# Interface edits in a nanobody designed against an F420-dependent oxidoreductase

The target was a Mycobacteriaceae protein of the coenzyme F420-dependent NADP oxidoreductase family, possibly a single domain of it.

Target sequence: MLFSVYWPRLPAVLSATGPIAGKIVIDTMNPLRVDEHFQHSHDLEFMARSSTTEKLQRELPDARVVKAFSTMPSQLLDIRLWHDTPTPPPVFLAGDDTAAKAVVATLARDAGFTALDTGHAAAARSIEQLGVLTHQVGKHNFGGEYQNLAPAILRAGPAVAIGAK

Starting nanobody: QVQLQESGGGLVQAGGSLRLSCAASAAIPGLNAVGWYRQAPGKERAAAAAASSFGSTAAADSVKGRFTISRDNAKNTVYLQMNSLKPEDTAVYYCAASEGNSSEVKYWGQGTQVTVSS

Predicted structure:
């Protein structure tokens, strides 16, 4: 289990050395490949048909795998950096275990972030594509610097109904 | 604070084998790439082998076919299997890790000496 903000709580190490049945495992990974020049990039072929979350759940079938904390590097998972930001980036969640997602959502909220559920484990594919998008935005708009970027969801307010009284 | 610790270095005859291990003191958030770098006497530190988060690997041409990198994500540990060692492989070997989607190294180990005698 990997937590980006609260690393002293690493049950993933204990899960790896002992029984992991019923344990919550947080997947913070992105599906990268490395080329012959030691450059890392998203593995787009793998991403077309899978996710790190689905792969990890298959490797740990008795674990309760939850995708979380994967759309920001750890340096941005400090709510104090966002105090002047009207819409801080949320933590996106995916996984097949509703109760495990609720636990991880509580951890995200305790850290000061909103948590947005995206659905079953296969929704992790969409979350991982946000990493691709963030990299592309950094490349084309910020001179290749994407380490300080994080995606957010803006929600518009409802329209005011005319004559509603 | 994350620290990387190498082990398994030492003195070995040419043609021999060594296995290096790199363990992280804590899991690194978003850790997606790990690698082994080496610095021979009088030379700059250079990449020897790297692994991605789920099994993609690369090796420098000088060690390709002889060095194999692997990782155990459950143990948060990376291994470098070095076979058919040559005197030119003599170097300090450093474990390195990036964070997030970056190829840039953020964490370095202290290094372990590998010495290959004739």
């Amino acid at each position: 289990m990997l937590f980006s903000v609260y690393w002293p709580r690493l049950p993933a190490v204990l899960s790896a050395t002992g029984p992991i049945a019923g344990k919550i495992v947080i997947d913070t990974m992105n599906p990268l490949r490395v080329d012959e020049h030691f450059q890392h990039s998203h593995d787009l072929e793998f991403m077309a048909r899978s996710s790190t979350t689905e792969k990890l759940q298959r490797e740990l079938p008795d674990a309760r795998v939850v995708k979380a904390f994967s759309t920001m590097p750890s340096q941005l998972l400090d709510i104090r950096l966002w105090h002047d930001t009207p819409t801080p980036p949320p933590v996106f969640l995916a996984g097949d275990d509703t109760a495990a997602k609720a636990v991880v959502a509580t951890l995200a909220r305790d850290a000061g972030f909103t948590a947005l559920d995206t659905g079953h484990a296969a929704a992790a594919r969409s979350i991982e594509q946000l990493g691709v998008l963030t990299h592309q935005v950094g490349k084309h708009n910020f001179g290749g610097e994407y380490q300080n970027l994080a995606p957010a969801i803006l929600r518009a307010g409802p329209a005011v109904a005319i004559g509603a009284k | 604070q994350v620290q990387l610790q190498e082990s398994g270095g030492g003195l070995v005859q040419a043609g021999g084998s060594l296995r290096l291990s790199c363990a992280a003191s804590a899991a690194i958030p978003g850790l997606n790439a790990v690698g082994w770098y080496r610095q021979a006497p009088g030379k700059e530190r250079a990449a020897a082998a790297a692994a991605s988060s789920f099994g993609s690997t690369a090796a420098a041409d000088s060690v390709k076919g002889r060095f194999t990198i692997s990782r155990d994500n459950a143990k948060n540990t990376v291994y470098l299997q070095m076979n058919s060692l040559k005197p030119e492989d003599t170097a300090v070997y450093y474990c390195a890790a990036s964070e997030g989607n970056s190829s840039e190294v953020k964490y370095w180990g202290q290094g372990t000496q590998v010495t290959v005698s004739s």

The site centred on the loops and strands between target T28 and H40. At the outset, binder G30, N32, S52, S53, S56 and S103 hydrogen-bonded to this segment, mostly to its backbone, while binder A47, A50 and A58 surrounded target F38. Numbering is sequential along each chain and follows no antibody scheme.

All structures and binding changes were computed predictions, not measurements. Each step edited the template, meaning the best design up to that point.

## CDR1, CDR2 and the target's exposed backbone

In step 1, judged against the starting design, A27→M/G30→L/S52→A conferred improved predicted binding and became the template. The pose shifted, and A52 lay against target L32, R33 and V34, without the serine's hydrogen bond to the L32 backbone. L30 lost the glycine's backbone bond to target T28, and neither it nor M27 found a consistent partner. The gain could not be assigned to any one edit.

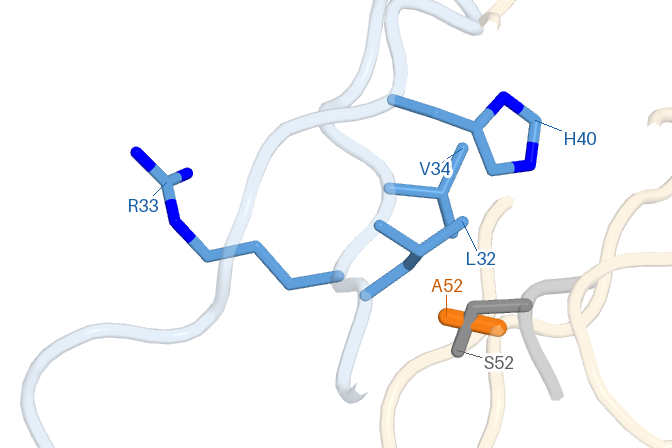
S52→A beside target L32, R33, V34 and H40, with the old side chain gray, the new one orange and target residues blue. Only one of the repeated predictions is pictured each time, with dashes for its possible hydrogen bonds; the discussion ignores those that don't recur across predictions.

In step 2, the S53→Y variant was set against the template, and its predicted binding was inferior. S53 had hydrogen-bonded to the backbone of target N30 and L32, whereas the variant could not be placed reliably. In this pose, a bulky ring probably could not replace a small hydroxyl held so near the target's main chain.

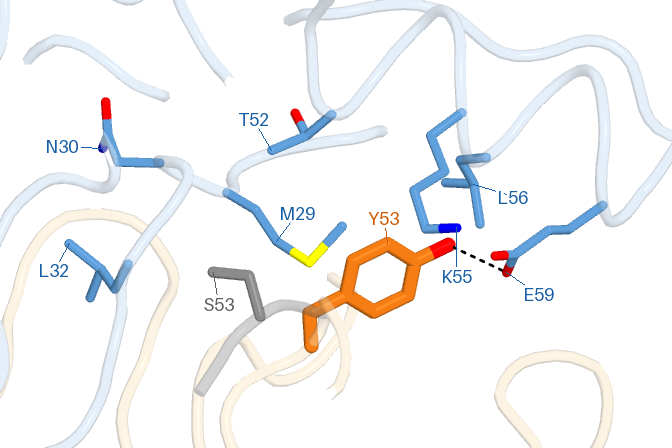
S53→Y with target M29, N30, L32, K55 and E59.

Step 3, L31→V/S56→K, gave a much worse predicted binder. L31 had only grazed target M29, but S56 had rested on target R33 and bonded to the V34 backbone. A lysine could forfeit that bond and repel the arginine, although no dependable pose emerged and the two edits were not separated.

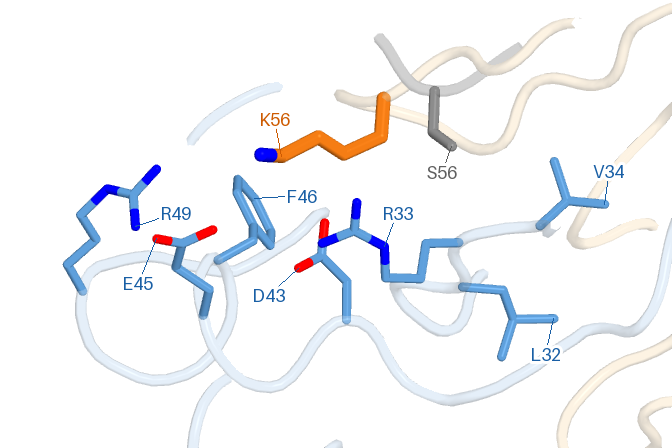
S56→K with target L32, R33, V34 and D43.

Relative to the template, I28→L in step 4 diminished predicted binding. I28 had made only marginal contact with target M1 and I26, and the variant's placement was uncertain, so the contacts did not explain the loss.

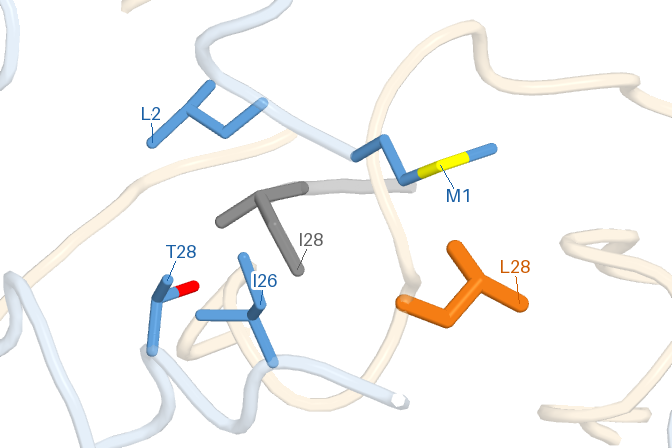
I28→L, laid onto the earlier design's pose, near target M1, L2, I26 and T28.

In step 5, the A50→K/E104→K variant was indistinguishable from the template in modelled binding and was not kept. K50 preserved the packing on target F38, bonded to its backbone and reached V34. Binder position 104 lost a faint contact with target Q147, while binder K106 gained a hydrogen bond to target S74. Together, these changes brought no net benefit.

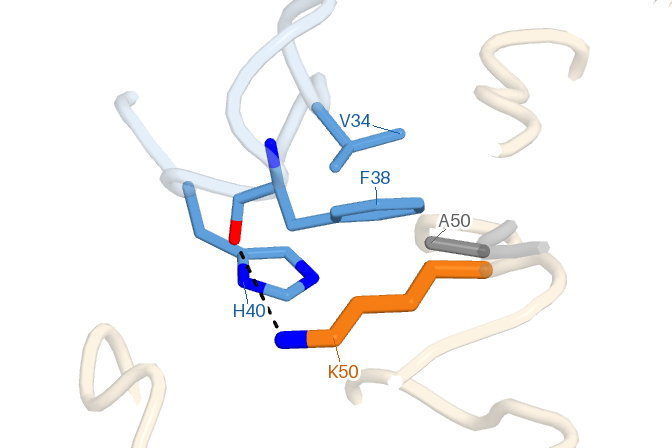
A50→K with target V34, F38 and H40.

Step 6, S53→V, yielded a much worse predicted binder, for which no reliable pose was found. Valine has no hydroxyl to offer the backbone of target N30 and L32, and its branching adds bulk near the main chain. As in step 2, this template appeared to depend on the serine's small size or hydrogen bonding.

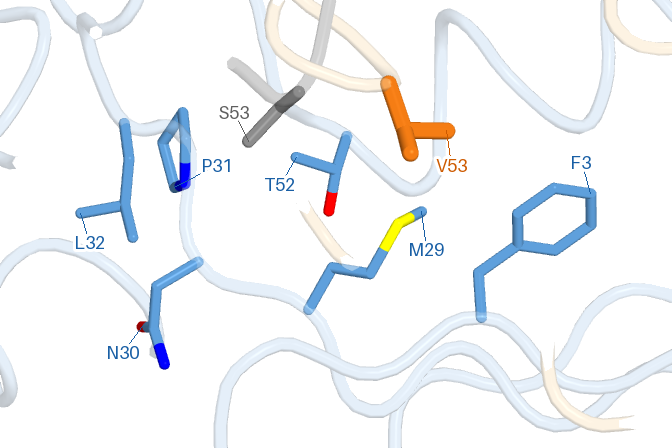
S53→V with target M29, N30, P31 and L32.

Judged against the template, I28→L/F54→L in step 7 improved predicted binding and was carried forward. F54 had lain on target M29, T52, K55 and E59. L54 instead settled among target P31, L32, D43 and F46 and formed a main-chain hydrogen bond with L32, while binder S53 gained packing on target M29. L28 merely brushed target F3 and L14. Because I28→L alone had been unfavorable on the same template, the benefit probably came from F54→L, at least in this pairing.

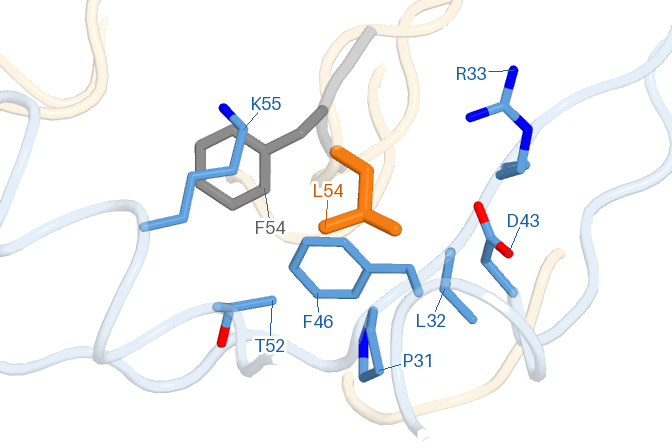
F54→L with target P31, L32, D43, F46, T52 and K55.

## Around target H40 and the K55 helix

When the S53→R/N101→L variant of step 8 was set against the template, its computed binding was inferior. R53 exchanged the serine's bonds to the target backbone for a salt bridge with target E59, but also approached the positive charge of target K55. L101 lay against target S41, H42 and H135 without the earlier backbone bond to H135. As the pose moved, binder L54 lost its hold on target L32. Lost backbone bonds and repulsion may have outweighed the new contacts, though neither edit was tested alone.

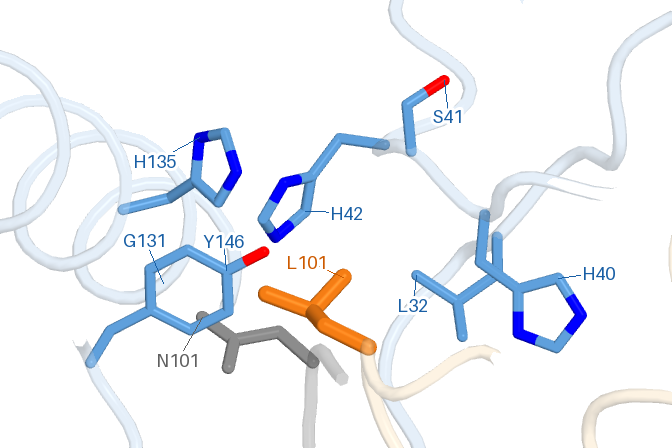
N101→L with target H40, S41, H42 and H135.

Step 9, A33→I, produced a better predicted binder and a new template. Like the alanine, I33 contacted target H40, but the nanobody repositioned. Binder M27 now reached target I20 and L60, binder L30 met target V25, and binder A52 left target L32, R33 and V34. The larger side chain may have acted indirectly, favoring a pose that brought CDR1 onto a hydrophobic surface.

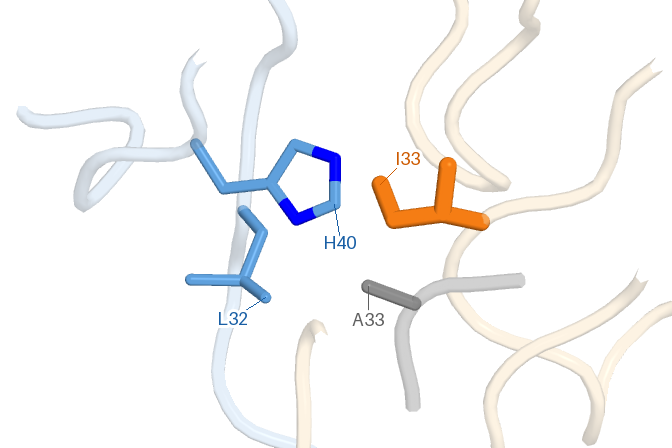
A33→I with target L32 and H40.

Compared with that template, A50→S/S103→G in step 10 conferred diminished predicted binding. S50 stayed on target F38, but G103 kept only a glancing contact with target H40, where the serine had supplied packing and a backbone hydrogen bond. The pose shifted, returning binder A52 to target R33 and V34 while parting binder M27 from target L60 and binder L30 from target V25. Either the looser grip on H40 or a polar group beside F38 could have been responsible.

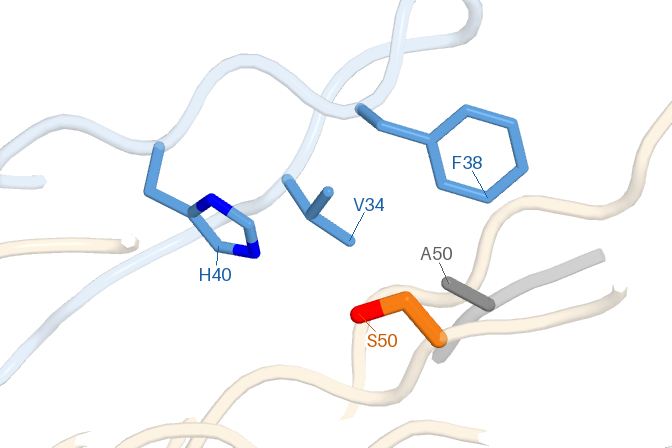
A50→S with target V34, F38 and H40.

In step 11, the S53→Y variant was superior to the template in predicted binding and replaced it. By then S53 no longer bonded to target N30 and L32, and had only a backbone hydrogen bond with target K55. Y53 spread across target M29, K55 and E59 and hydrogen-bonded to E59. Binder M27 took over target V25 from binder L30, which also left target L56. The contrast with step 2 suggested that the intervening edits had freed the serine from its earlier role and made room for a ring.

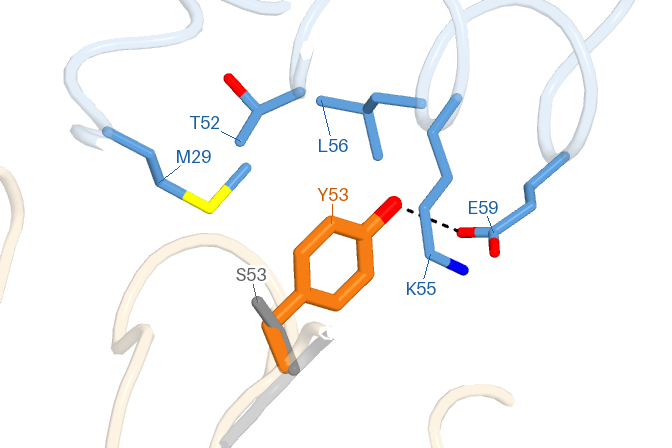
S53→Y with target M29, T52, K55, L56 and E59.

Step 12, P29→Y, brought no appreciable change in predicted binding, and the proline was retained. Y29 kept the contact with target L56 and extended to L60. Covering more of this hydrophobic patch evidently offered no net advantage.

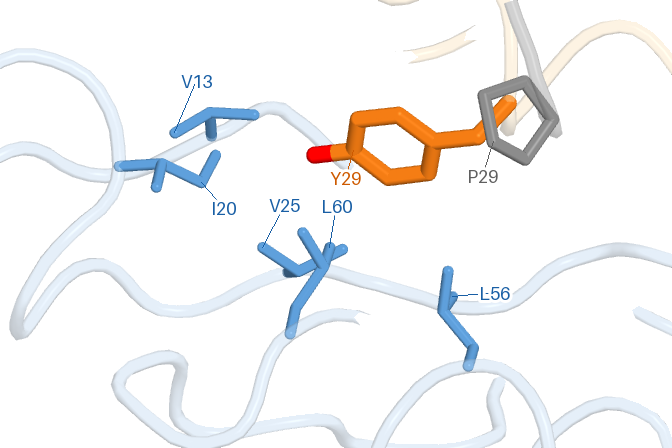
P29→Y with target I20, V25, L56 and L60.

Judged against the template, I33→M in step 13 left modelled binding about the same and was not adopted. M33 remained on target H40 and exchanged target L32 for V34, while binder N32 lost its packing on target L32. Either sizeable hydrophobic residue seemed adequate here.

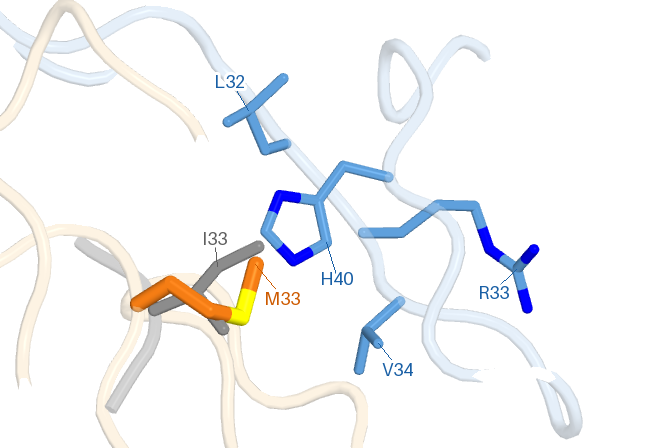
I33→M with target L32, R33, V34 and H40.

The L54→T variant of step 14 could not be distinguished from the template in predicted binding, so the leucine stayed. T54 kept target P31, D43 and F46, gave up T52 and K55, and hydrogen-bonded to D43 and the L32 backbone. In the altered pose, binder N73 and N101 gained bonds to target E59 and N30, respectively, while binder M27 left target V25. New polar contacts may have roughly offset the lost packing.

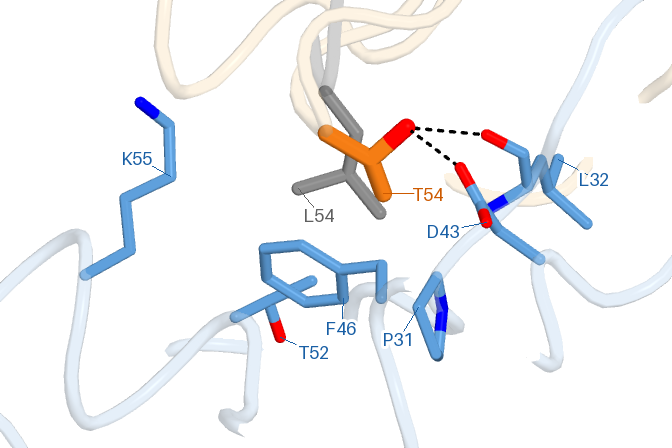
L54→T with target P31, L32, D43 and F46.

## The target F38 contact and CDR3

Step 15, A59→P, gave a much worse predicted binder. Both residues only skimmed target F38, with the proline also near E36. Elsewhere, despite some added packing, binder A58 came away from target F38, binder S103 lost packing on target H40, and binder N32 lost it on target L32. Proline restricts the backbone and lacks an amide hydrogen, so it may have distorted the segment presenting A58.

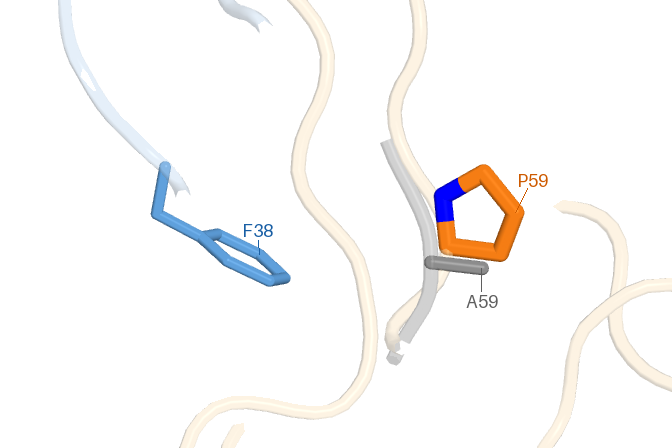
A59→P beside target F38.

Against the template, K106→V in step 16 conferred no real change in predicted binding and was not carried forward. The lysine's hydrogen bond to target S74 gave way to valine packing on target R9. Binder L30 also reached target A12, and binder N101 formed a main-chain bond with target T28. The S74 bond thus appeared replaceable.

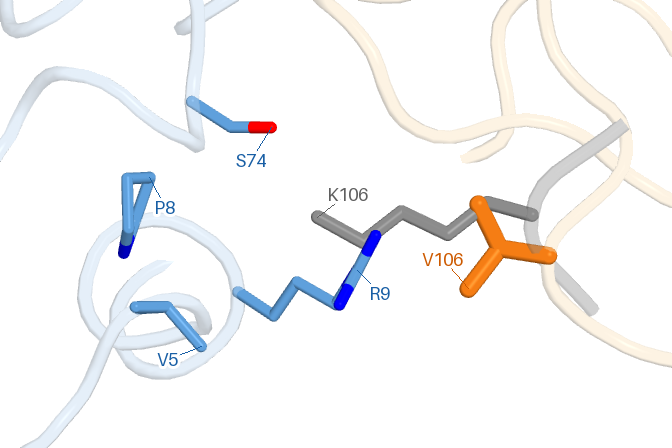
K106→V with target V5, P8, R9 and S74.

In step 17, the Y107→F variant was set against the template, and its computed binding was indistinguishable. Neither residue engaged the target consistently, so the hydroxyl presumably contributed little. The tyrosine was kept.

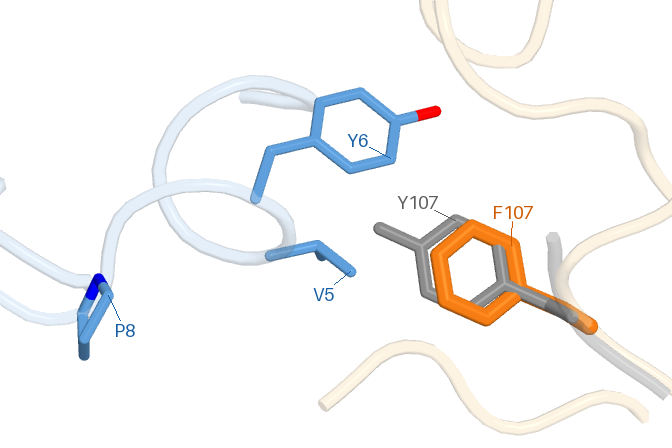
Y107→F with target V5, Y6 and P8.

Step 18, N32→R/G100→A/N101→Q, resulted in a much worse predicted binder. R32 still lay against target M29 and L32 but lacked the asparagine's hydrogen bond to the target N30 backbone. A100 lost the glycine's main-chain bond to that same residue, and Q101 lost the bond to the target M72 backbone, leaving both in only light contact. The loss of this network probably explained the decline, although each edit's share was unknown.

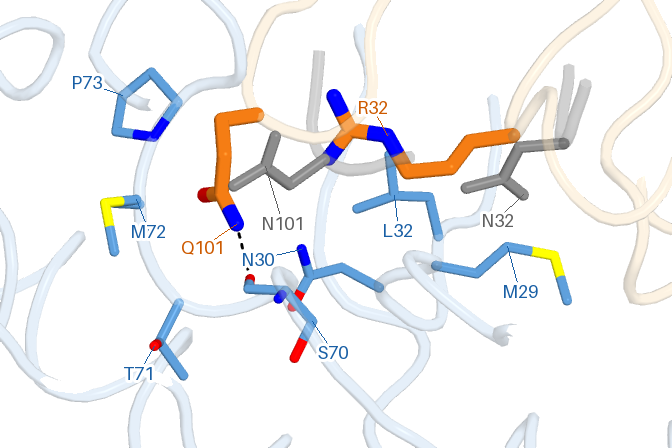
N101→Q and N32→R with target M29, N30, L32 and M72.

## The interface as a whole

The best design was the template from step 11, carrying A27→M/I28→L/G30→L/A33→I/S52→A/S53→Y/F54→L. Its predicted binding was far better than that of the starting nanobody, and its interface was modelled with confidence.

Final nanobody: QVQLQESGGGLVQAGGSLRLSCAASAMLPLLNIVGWYRQAPGKERAAAAAAAYLGSTAAADSVKGRFTISRDNAKNTVYLQMNSLKPEDTAVYYCAASEGNSSEVKYWGQGTQVTVSS

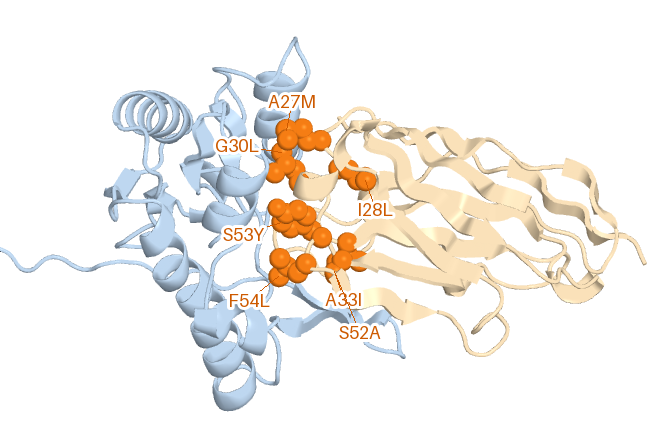
The final complex, with the target pale blue, the binder pale orange and side chains that differ from the start as orange spheres.

The predictions favored a binder that met the target's exposed backbone with compact residues: N32 and G100 at target N30, S56 at target V34, and N101 at target M72. Binder S103 and a sizeable hydrophobic residue at position 33, isoleucine or methionine, held target H40, while binder A47, A50, A58 and A60 enclosed target F38. Around this core, the favored design placed hydrophobic M27 on target I20 and V25, and a leucine at position 54 among target P31, D43 and F46, where threonine did about as well. The preference at binder position 53 appeared to follow the pose: serine while it faced the target backbone, and tyrosine once it faced the helix bearing target K55 and E59.

Binder positions 29, 106 and 107 tolerated the edits tried without gaining from them. The predictions disfavored proline at binder position 59, along with combinations that enlarged the backbone-bonding residues, put positive charge near target R33 or K55, or stripped packing from target H40.